Client: A methionine on one helix of my target, an HPr family phosphocarrier protein from Sphingomonadales, lies against several loops of an antibody Fv design. How do the two meet?

The target: MQARTISRSPQNFWGKRSEAGKRSAWGSNRLSKVSAQVLIVNKRGLHARASAKFVGTVAAMQGANVQVTKDRHSAAGGSILGLMMLGAAKGDEITISVEGSDAETQLAELVALIDTGFGED

The starting Fv: VH: QVQLVQSGAEVKKPGSSVKVSCKASGYSFRDLMISWVRQAPGQGLEYLGIIVRPLDYRNYNEKFKGRVTITADKSTSTAYMELSSLRSEDTAVYYCARIDRDPETNVSSVDVWGQGTMVTVSS VL: DVVMTQSPLSLPVTLGQPASISCRSSQSILINSSESALYWFQQRPGQSPRRLIYKASNRDSGVPDRFSGSGSGTDFTLKISRVEAEDVGVYYCMQSLRLPWTFGQGTKLEIK

Here is the predicted structure of the unmutated complex.
């Protein structure tokens, strides 16, 4: 199963706006915020081991601010307890947001982790 | 009004174990979430571990290398912390504390603390 | 582990005067772009800790408005605008973004 990476927020480059408002930085603004909706495919969902793998992946990233949202609740991508408490089960949709200078690549890596079921099943 | 009431003070010999209880009242215990923290005399606060009951998740501070076991009993609304292979440096006040979760950000911390249980380890 | 460093460790203050306590984390503890997993606790002599501030700047219920928290990411401050006698005790910062949760060393506030 594959999820498509779709930017949901205005980018920081020329002609784009952040969710918090317009970004006026021109030419030298390297921060971007990207997001994707992804289905949970592994049998146990965002349980302790899956959440630990997600957190480990985020911890290896430089300059990334990662947030995971299910319904109207969110968790920091670096918080194993927060991720588990989202209660995301197989078949649930979550949104992954990444902000930073390498956000698109980092989002793609996290989406791939989820699409492969965290290496389980 | 949430209250956490801990078991009484204990005096133990080196090499033995201690099990401290923490009974919650005034709080729905369906989602029992408790942290344990200790404080040696005149010293600061030190994280021991957590239990998050509906997820059956436990985390322990690696400093204790498997000497800490945290459990819970839903029927009595009681959490337990057991520390084994006691040493004199384990002399401390042991606190349980309720984990409070911000529902919007899912960031956790502790908000309500038990009265503390003094554990003295001496030969 | 995220190391939390407080300063000063001892803080003698005259009644009615302001107090300021610094807390610095060895790694960013941002939850998102604006919120940090930083908490302040007060421990009065002979008592259990009491939470004062959650997510760096939010006062807990029942905490007097003379207490305020600020900061983001790695640098945080707890301020008491006018110290009262009941403010004597030890103040701890704590981060809860990463396990193990870690505390600062504590700042002992005393009235002189």
């Amino acid at each position: 199963m594959q999820a498509r990476t779709i930017s949901r927020s205005p980018q920081n480059f020329w002609g784009k706006r952040s969710e918090a408002g317009k970004r006026s930085a021109w030419g030298s603004n390297r921060l971007s915020k990207v997001s994707a909706q992804v289905l949970i495919v592994n049998k146990r969902g965002l349980h302790a081991r899956a959440s630990a793998k997600f957190v480990g992946t985020v911890a290896a990233m430089q300059g990334a601010n990662v947030q995971v949202t299910k319904d109207r609740h969110s968790a920091a991508g670096g918080s194993i307890l927060g991720l588990m408490m989202l209660g995301a089960a197989k078949g649930d949709e979550i949104t992954i947001s990444v902000e930073g200078s390498d956000a698109e690549t980092q989002l793609a890596e996290l989406v791939a982790l989820i699409d492969t079921g965290f290496g389980e099943d | 009004q949430v209250q956490l009431v801990q078991s009484g003070a204990e005096v133990k010999k080196p090499g033995s174990s201690v099990k401290v209880s923490c009974k919650a009242s005034g709080y729905s215990f369906r989602d029992l979430m408790i942290s344990w923290v200790r404080q040696a005399p005149g010293q600061g606060l030190e994280y021991l571990g957590i239990i998050v009951r509906p997820l059956d998740y436990r985390n322990y501070n690696e400093k204790f290398k498997g000497r800490v076991t945290i459990t819970a009993d839903k029927s009595t609304s009681t959490a337990y912390m057991e520390l084994s292979s006691l040493r004199s440096e384990d002399t401390a006040v042991y606190y349980c504390a309720r984990i409070d979760r911000d529902p919007e950000t899912n960031v956790s911390s502790v908000d309500v603390w038990g009265q503390g249980t003094m554990v003295t380890v001496s030969s | 582990d995220v190391v939390m460093t407080q300063s000063p460790l001892s803080l003698p203050v005259t009644l009615g005067q302001p107090a300021s306590i610094s807390c610095r984390s060895s790694q960013s503890i941002l939850i998102n772009s604006s919120e940090s997993a930083l908490y302040w606790f007060q421990q009065r002599p002979g008592q259990s800790p009491r939470r004062l501030i959650y997510k760096a700047s939010n006062r807990d219920s029942g905490v007097p408005d003379r207490f305020s928290g600020s900061g983001s990411g790695t640098d945080f401050t707890l301020k008491i605008s006018r110290v009262e006698a009941e403010d004597v005790g030890v103040y701890y910062c704590m981060q809860s973004l990463r396990l193990p949760w870690t505390f600062g060393q504590g700042t002992k506030l005393e009235i002189k």

Consultant: That is target Met85, touched by VH Met33, VH Leu55 and VH Arg101. Nearby, VH Tyr57 covers target Ala48, Ile80 and Met84, while CDR-H3 hydrogen-bonds to target Ser74. Numbering is sequential along each chain, and binder residues are marked VH or VL. All structures and effects here come from computation, not experiment.

Client: If the binder carried VH N106P, would its binding get stronger?

Consultant: No, it is predicted to weaken. VH Asn106 hydrogen-bonds to the target's Ser74 backbone and rests against Gly82. Proline cannot donate that bond and may distort the loop, though the mutant has no reliable pose to confirm this. The starting design stays.

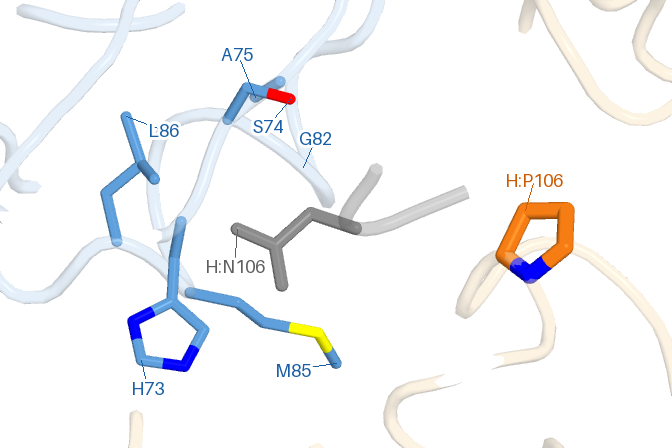
VH N106P overlaid on the earlier pose near target Ser74 and Gly82, with the old side chain gray, the new one orange and target residues blue. These views use one predicted model apiece and draw its polar contacts as dashes; the text counts only contacts that most of the models share.

Client: What does VH R101Q do to the strength of the complex?

Consultant: It strengthens it, in the prediction, and becomes the running best. Glutamine gives up arginine's hydrogen bond to the target's Met85 backbone but still lies against that residue. A neutral side chain may suit this greasy patch better.

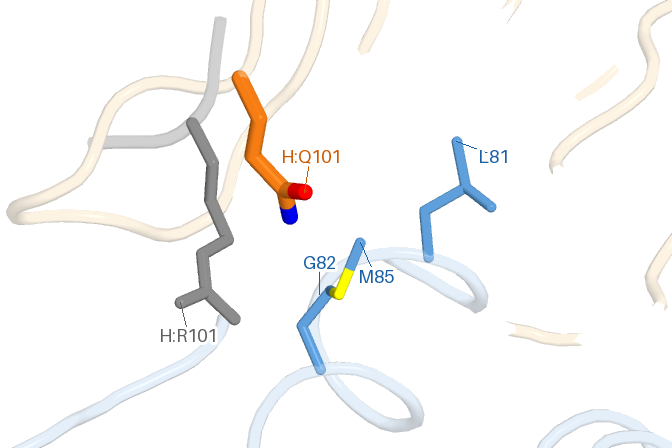
VH R101Q beside target Leu81, Gly82 and Met85.

Client: Does VH I50Y/VL L97M make the association less stable?

Consultant: Yes, far less stable as modelled. VH Ile50 sits against target Leu81, and VL Leu97 grazes target Ala76, Gly78 and Ser79. The mutant cannot be placed with confidence. Crowding is plausible, but neither mutation can be blamed alone.

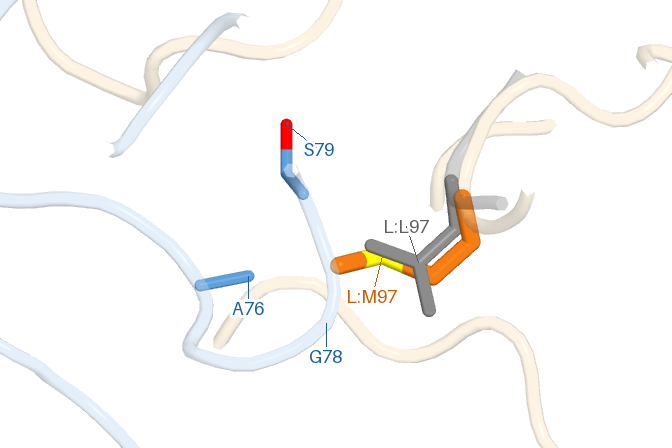
VL L97M overlaid on the earlier pose near target Ala76, Gly78 and Ser79.

Client: True or false: VH Q101F would boost affinity.

Consultant: False; predicted affinity stays level. Phenylalanine keeps the contact with target Met85 and also reaches Leu81, yet the extra hydrophobic contact brings no clear gain. Glutamine stays.

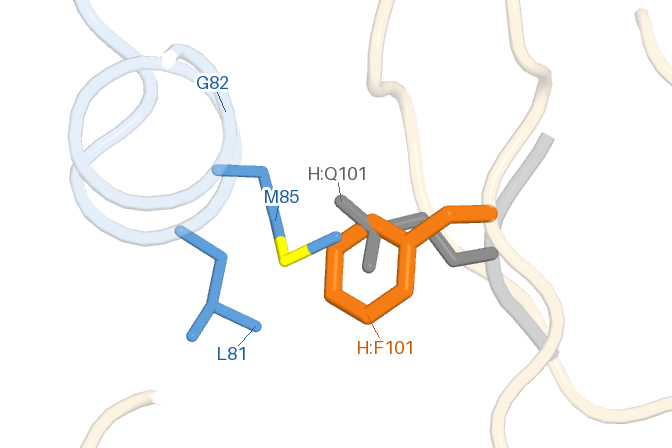
VH Q101F beside target Leu81, Gly82 and Met85.

Client: With VH Y57T/N106Y, would binding get stronger?

Consultant: No, it is expected to weaken greatly, and no dependable pose emerges. In the running best, VH Tyr57 covers target Ala48, Leu81 and Met84, while VH Asn106 bonds to target Ser74. Threonine may cover too little, or the new tyrosine may crowd target Gly82.

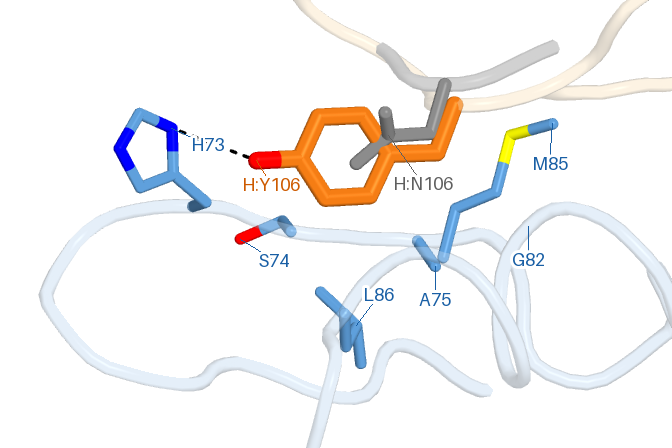
VH N106Y near target Ser74, Ala75 and Gly82.

Client: What does VH Y57K/VL R98W do to the complex?

Consultant: It sharply weakens predicted binding and leaves the pose uncertain. Lysine puts a charge where the ring met target Ala48, Leu81 and Met84. Tryptophan adds bulk where VL Arg98 only brushed target Ala59 and Gly78. Either could be responsible.

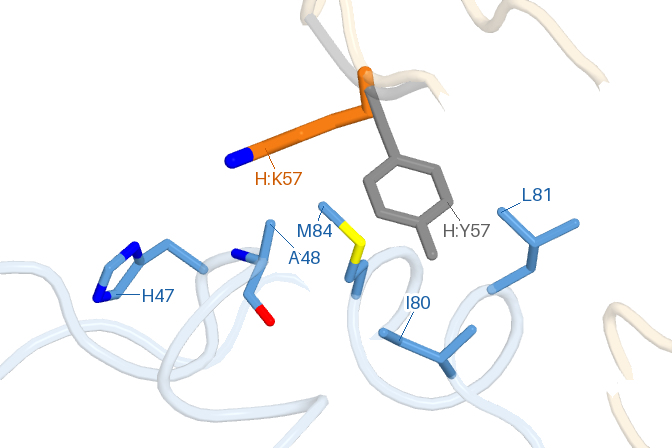
VH Y57K overlaid on the earlier pose near target Ala48, Leu81 and Met84.

Client: Does VH P54K/N106Q destabilize the association?

Consultant: No, the modelled association becomes more stable, and both mutations join the running best. VH Pro54 had no lasting contact, whereas lysine reaches target Met85, perhaps with its hydrocarbon stem. VH Gln106 loses asparagine's bond to target Ser74 but keeps Gly82 and adds Ala75. Longer reach may help at either position; the credit cannot be divided.

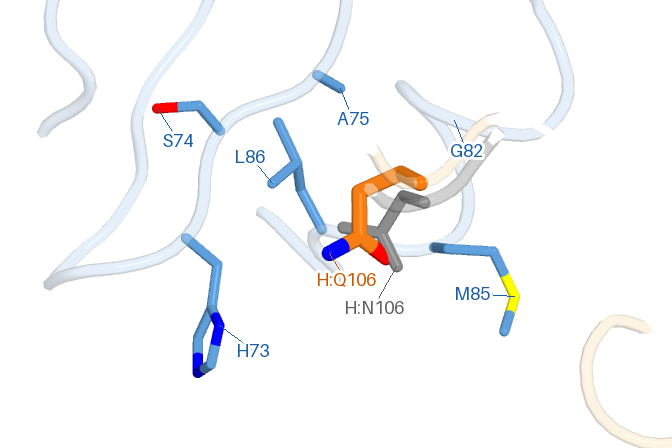
VH N106Q near target Ser74, Ala75, Gly82 and Met85.

Client: True or false: VH K54Y/Y57F would raise affinity.

Consultant: False; computed affinity is about level, so neither is kept. VH Tyr54 only skims target Met85, while VH Phe57 retains target Ala48, Leu81 and Met84, suggesting that the hydroxyl is dispensable. Elsewhere, VH Glu104 gains a backbone bond with target Ser74, and VH Ile50 leaves target Leu81.

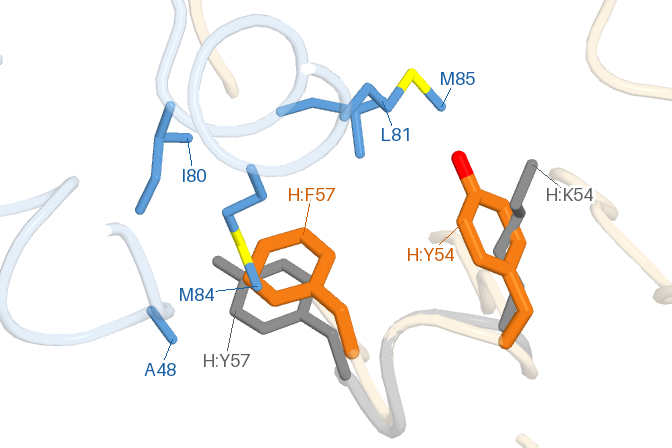
VH K54Y/Y57F beside target Ala48, Leu81, Met84 and Met85.

Client: If the binder carried VH V110I, would it bind more tightly?

Consultant: No, predicted binding stays about the same. Neither side chain makes a persistent contact with the target, and valine remains.

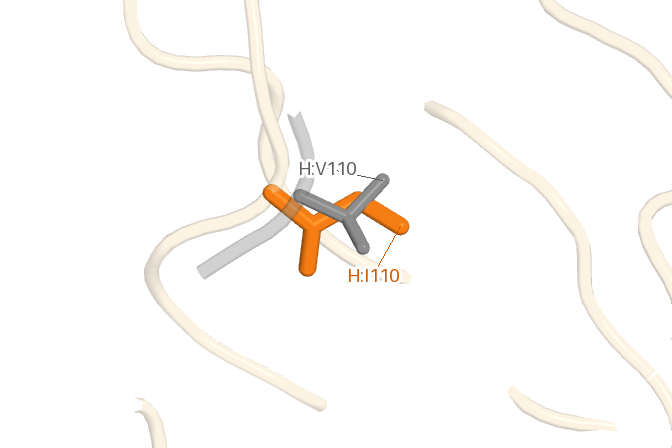
VH V110I, with no target residue close enough to draw.

Client: What does VH R30A do to binding strength?

Consultant: Nothing notable in the prediction. Neither arginine nor alanine steadily touches the target from this CDR-H1 position, so the charge seems to matter little. The running best stands.

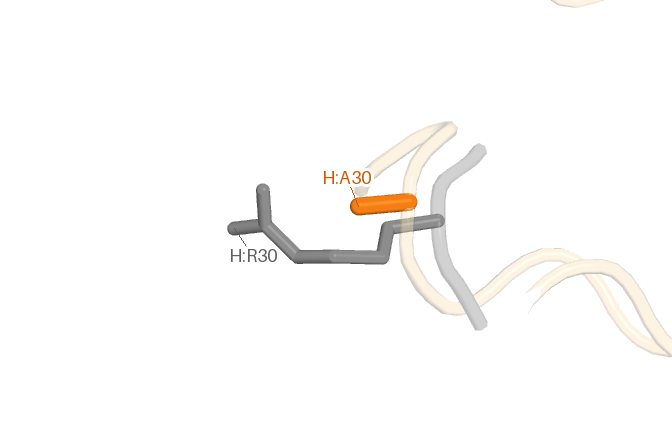
VH R30A, with no target residue in drawing range.

Client: Does VH Q101L/VL N32T make the association less stable?

Consultant: Yes, it is computed to be less stable. Leucine meets target Met85 as glutamine did, and threonine, like asparagine, just grazes target Asn65 and Gln67. VH Lys54 loses its contact with target Met85, which may contribute, but the mutated residues' own contacts don't explain the drop.

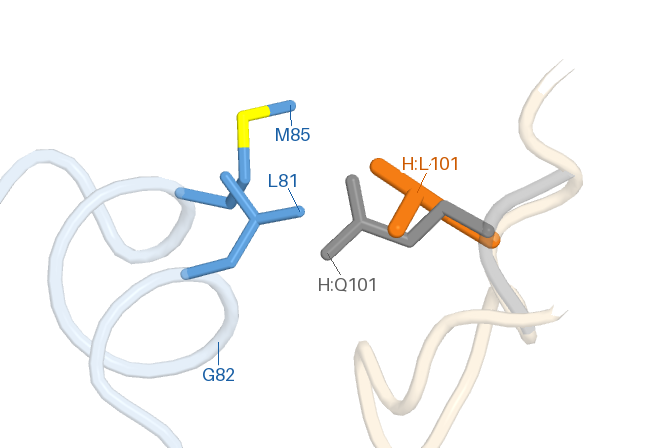
VH Q101L beside target Leu81, Gly82 and Met85.

Client: True or false: VL L99V would boost affinity.

Consultant: False; predicted affinity falls steeply. VL Leu99 rests on target Ile80, and the shorter valine loses that contact. VH Ile50 also leaves target Leu81. New CDR-H3 contacts with target His73, Ser74 and Met85 don't compensate, suggesting that leucine's reach or shape matters.

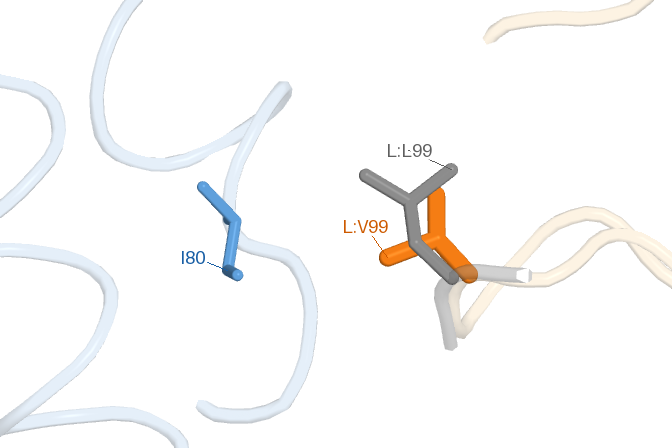
VL L99V beside target Ile80.

Client: Would binding get stronger with VL I31F?

Consultant: No, it is expected to stay about the same, so isoleucine remains. Both residues hydrogen-bond to target Gln67 through their backbone, which may explain the tolerance. Elsewhere, backbone bonds to target His73 and Ser74 appear, while VH Ile50 and VH Tyr57 lose target Leu81.

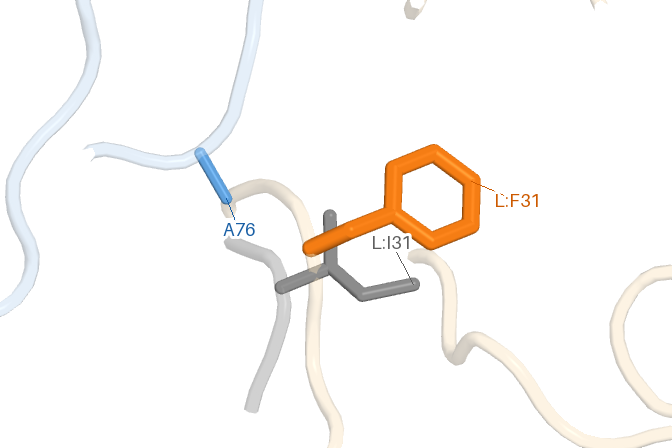
VL I31F near target Ala76.

Client: What does VH V107D do to the strength of the complex?

Consultant: It strengthens the modelled complex and is carried forward. Neither valine nor aspartate steadily touches the target, but their neighbours gain hydrogen bonds: the VH Pro103 backbone to target His73, and both the VH Glu104 backbone and VH Gln106 to the target's Ser74 backbone. VH Ile50 and VH Tyr57 lose target Leu81. Aspartate may favor a useful loop shape, although the previous mutant showed most of these shifts without benefit.

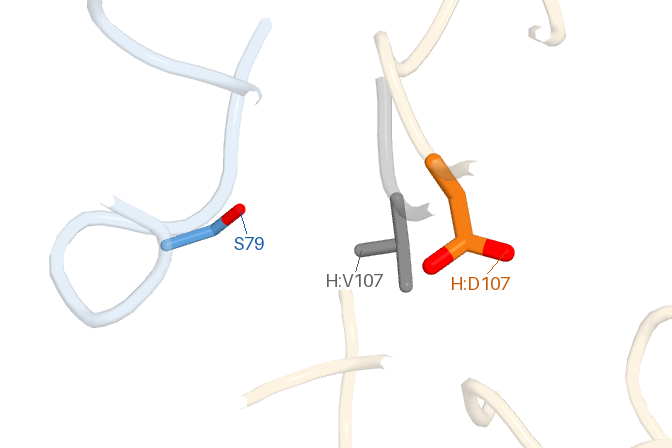
VH V107D near target Ser79.

Client: Does VH K54P/VL L99V make the association less stable?

Consultant: Yes, much less stable by prediction. Restoring proline removes lysine's contact with target Met85. VH Gln106 loses its bond to target Ser74, though VH Tyr57 gains target Ile80. At VL position 99, leucine and valine now both merely brush Ile80. Valine was very costly alone, so proline's share is unclear.

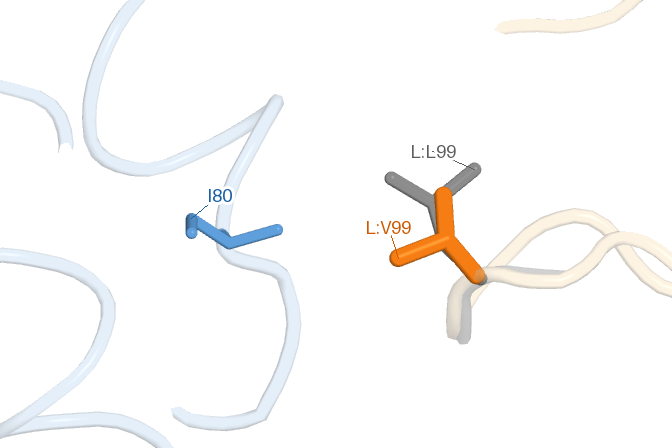
VL L99V next to target Ile80.

Client: True or false: VH S108D would increase affinity.

Consultant: False; computed affinity drops sharply, with no trustworthy pose. VH Ser108 lightly touches target Leu81. A larger, charged side chain may be hard to accommodate beside that hydrophobic residue.

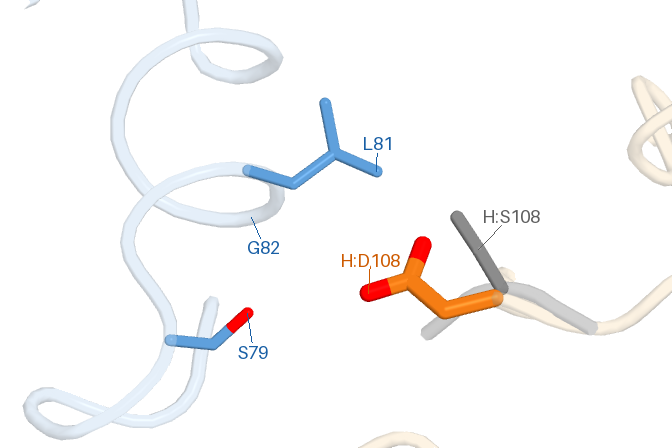
VH S108D overlaid on the earlier pose near target Ser79, Leu81 and Gly82.

Client: Which design comes out best overall?

Consultant: The one carrying VH P54K/R101Q/N106Q/V107D. It is predicted to bind far better than the start, with a confidently modelled interface.

Its sequence: VH: QVQLVQSGAEVKKPGSSVKVSCKASGYSFRDLMISWVRQAPGQGLEYLGIIVRKLDYRNYNEKFKGRVTITADKSTSTAYMELSSLRSEDTAVYYCARIDQDPETQDSSVDVWGQGTMVTVSS VL: DVVMTQSPLSLPVTLGQPASISCRSSQSILINSSESALYWFQQRPGQSPRRLIYKASNRDSGVPDRFSGSGSGTDFTLKISRVEAEDVGVYYCMQSLRLPWTFGQGTKLEIK

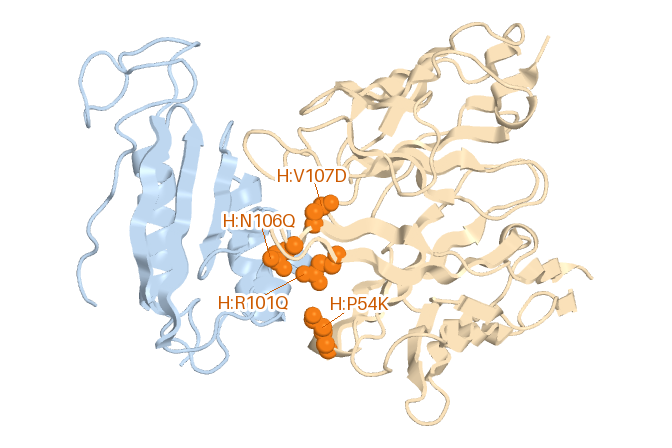
The final complex, with the target pale blue, the binder pale orange and side chains that differ from the start as orange spheres.

Client: So what does this target want from a binder?

Consultant: The predictions favor surrounding target Met85 with nonpolar or long, flexible side chains: VH Met33, VH Lys54, VH Leu55, VH Gln101 and VH Gln106. At VH position 101, neutral glutamine beats arginine, and phenylalanine adds nothing further. They also favor leucine at VL position 99, near target Ile80, and apparently an aromatic ring at VH position 57, over target Ala48 and Met84, though that evidence comes from paired mutations.

Along the target's strands, the favored contacts are backbone hydrogen bonds: CDR-H3 to His73 and Ser74, and VL Ile31 to Gln67. VH Asp107 seems to help indirectly.

The predictions argue against proline at VH position 106, aspartate at VH position 108 and valine at VL position 99. More tentatively, they disfavor tyrosine at VH positions 50 and 106, and small or charged replacements for VH Tyr57.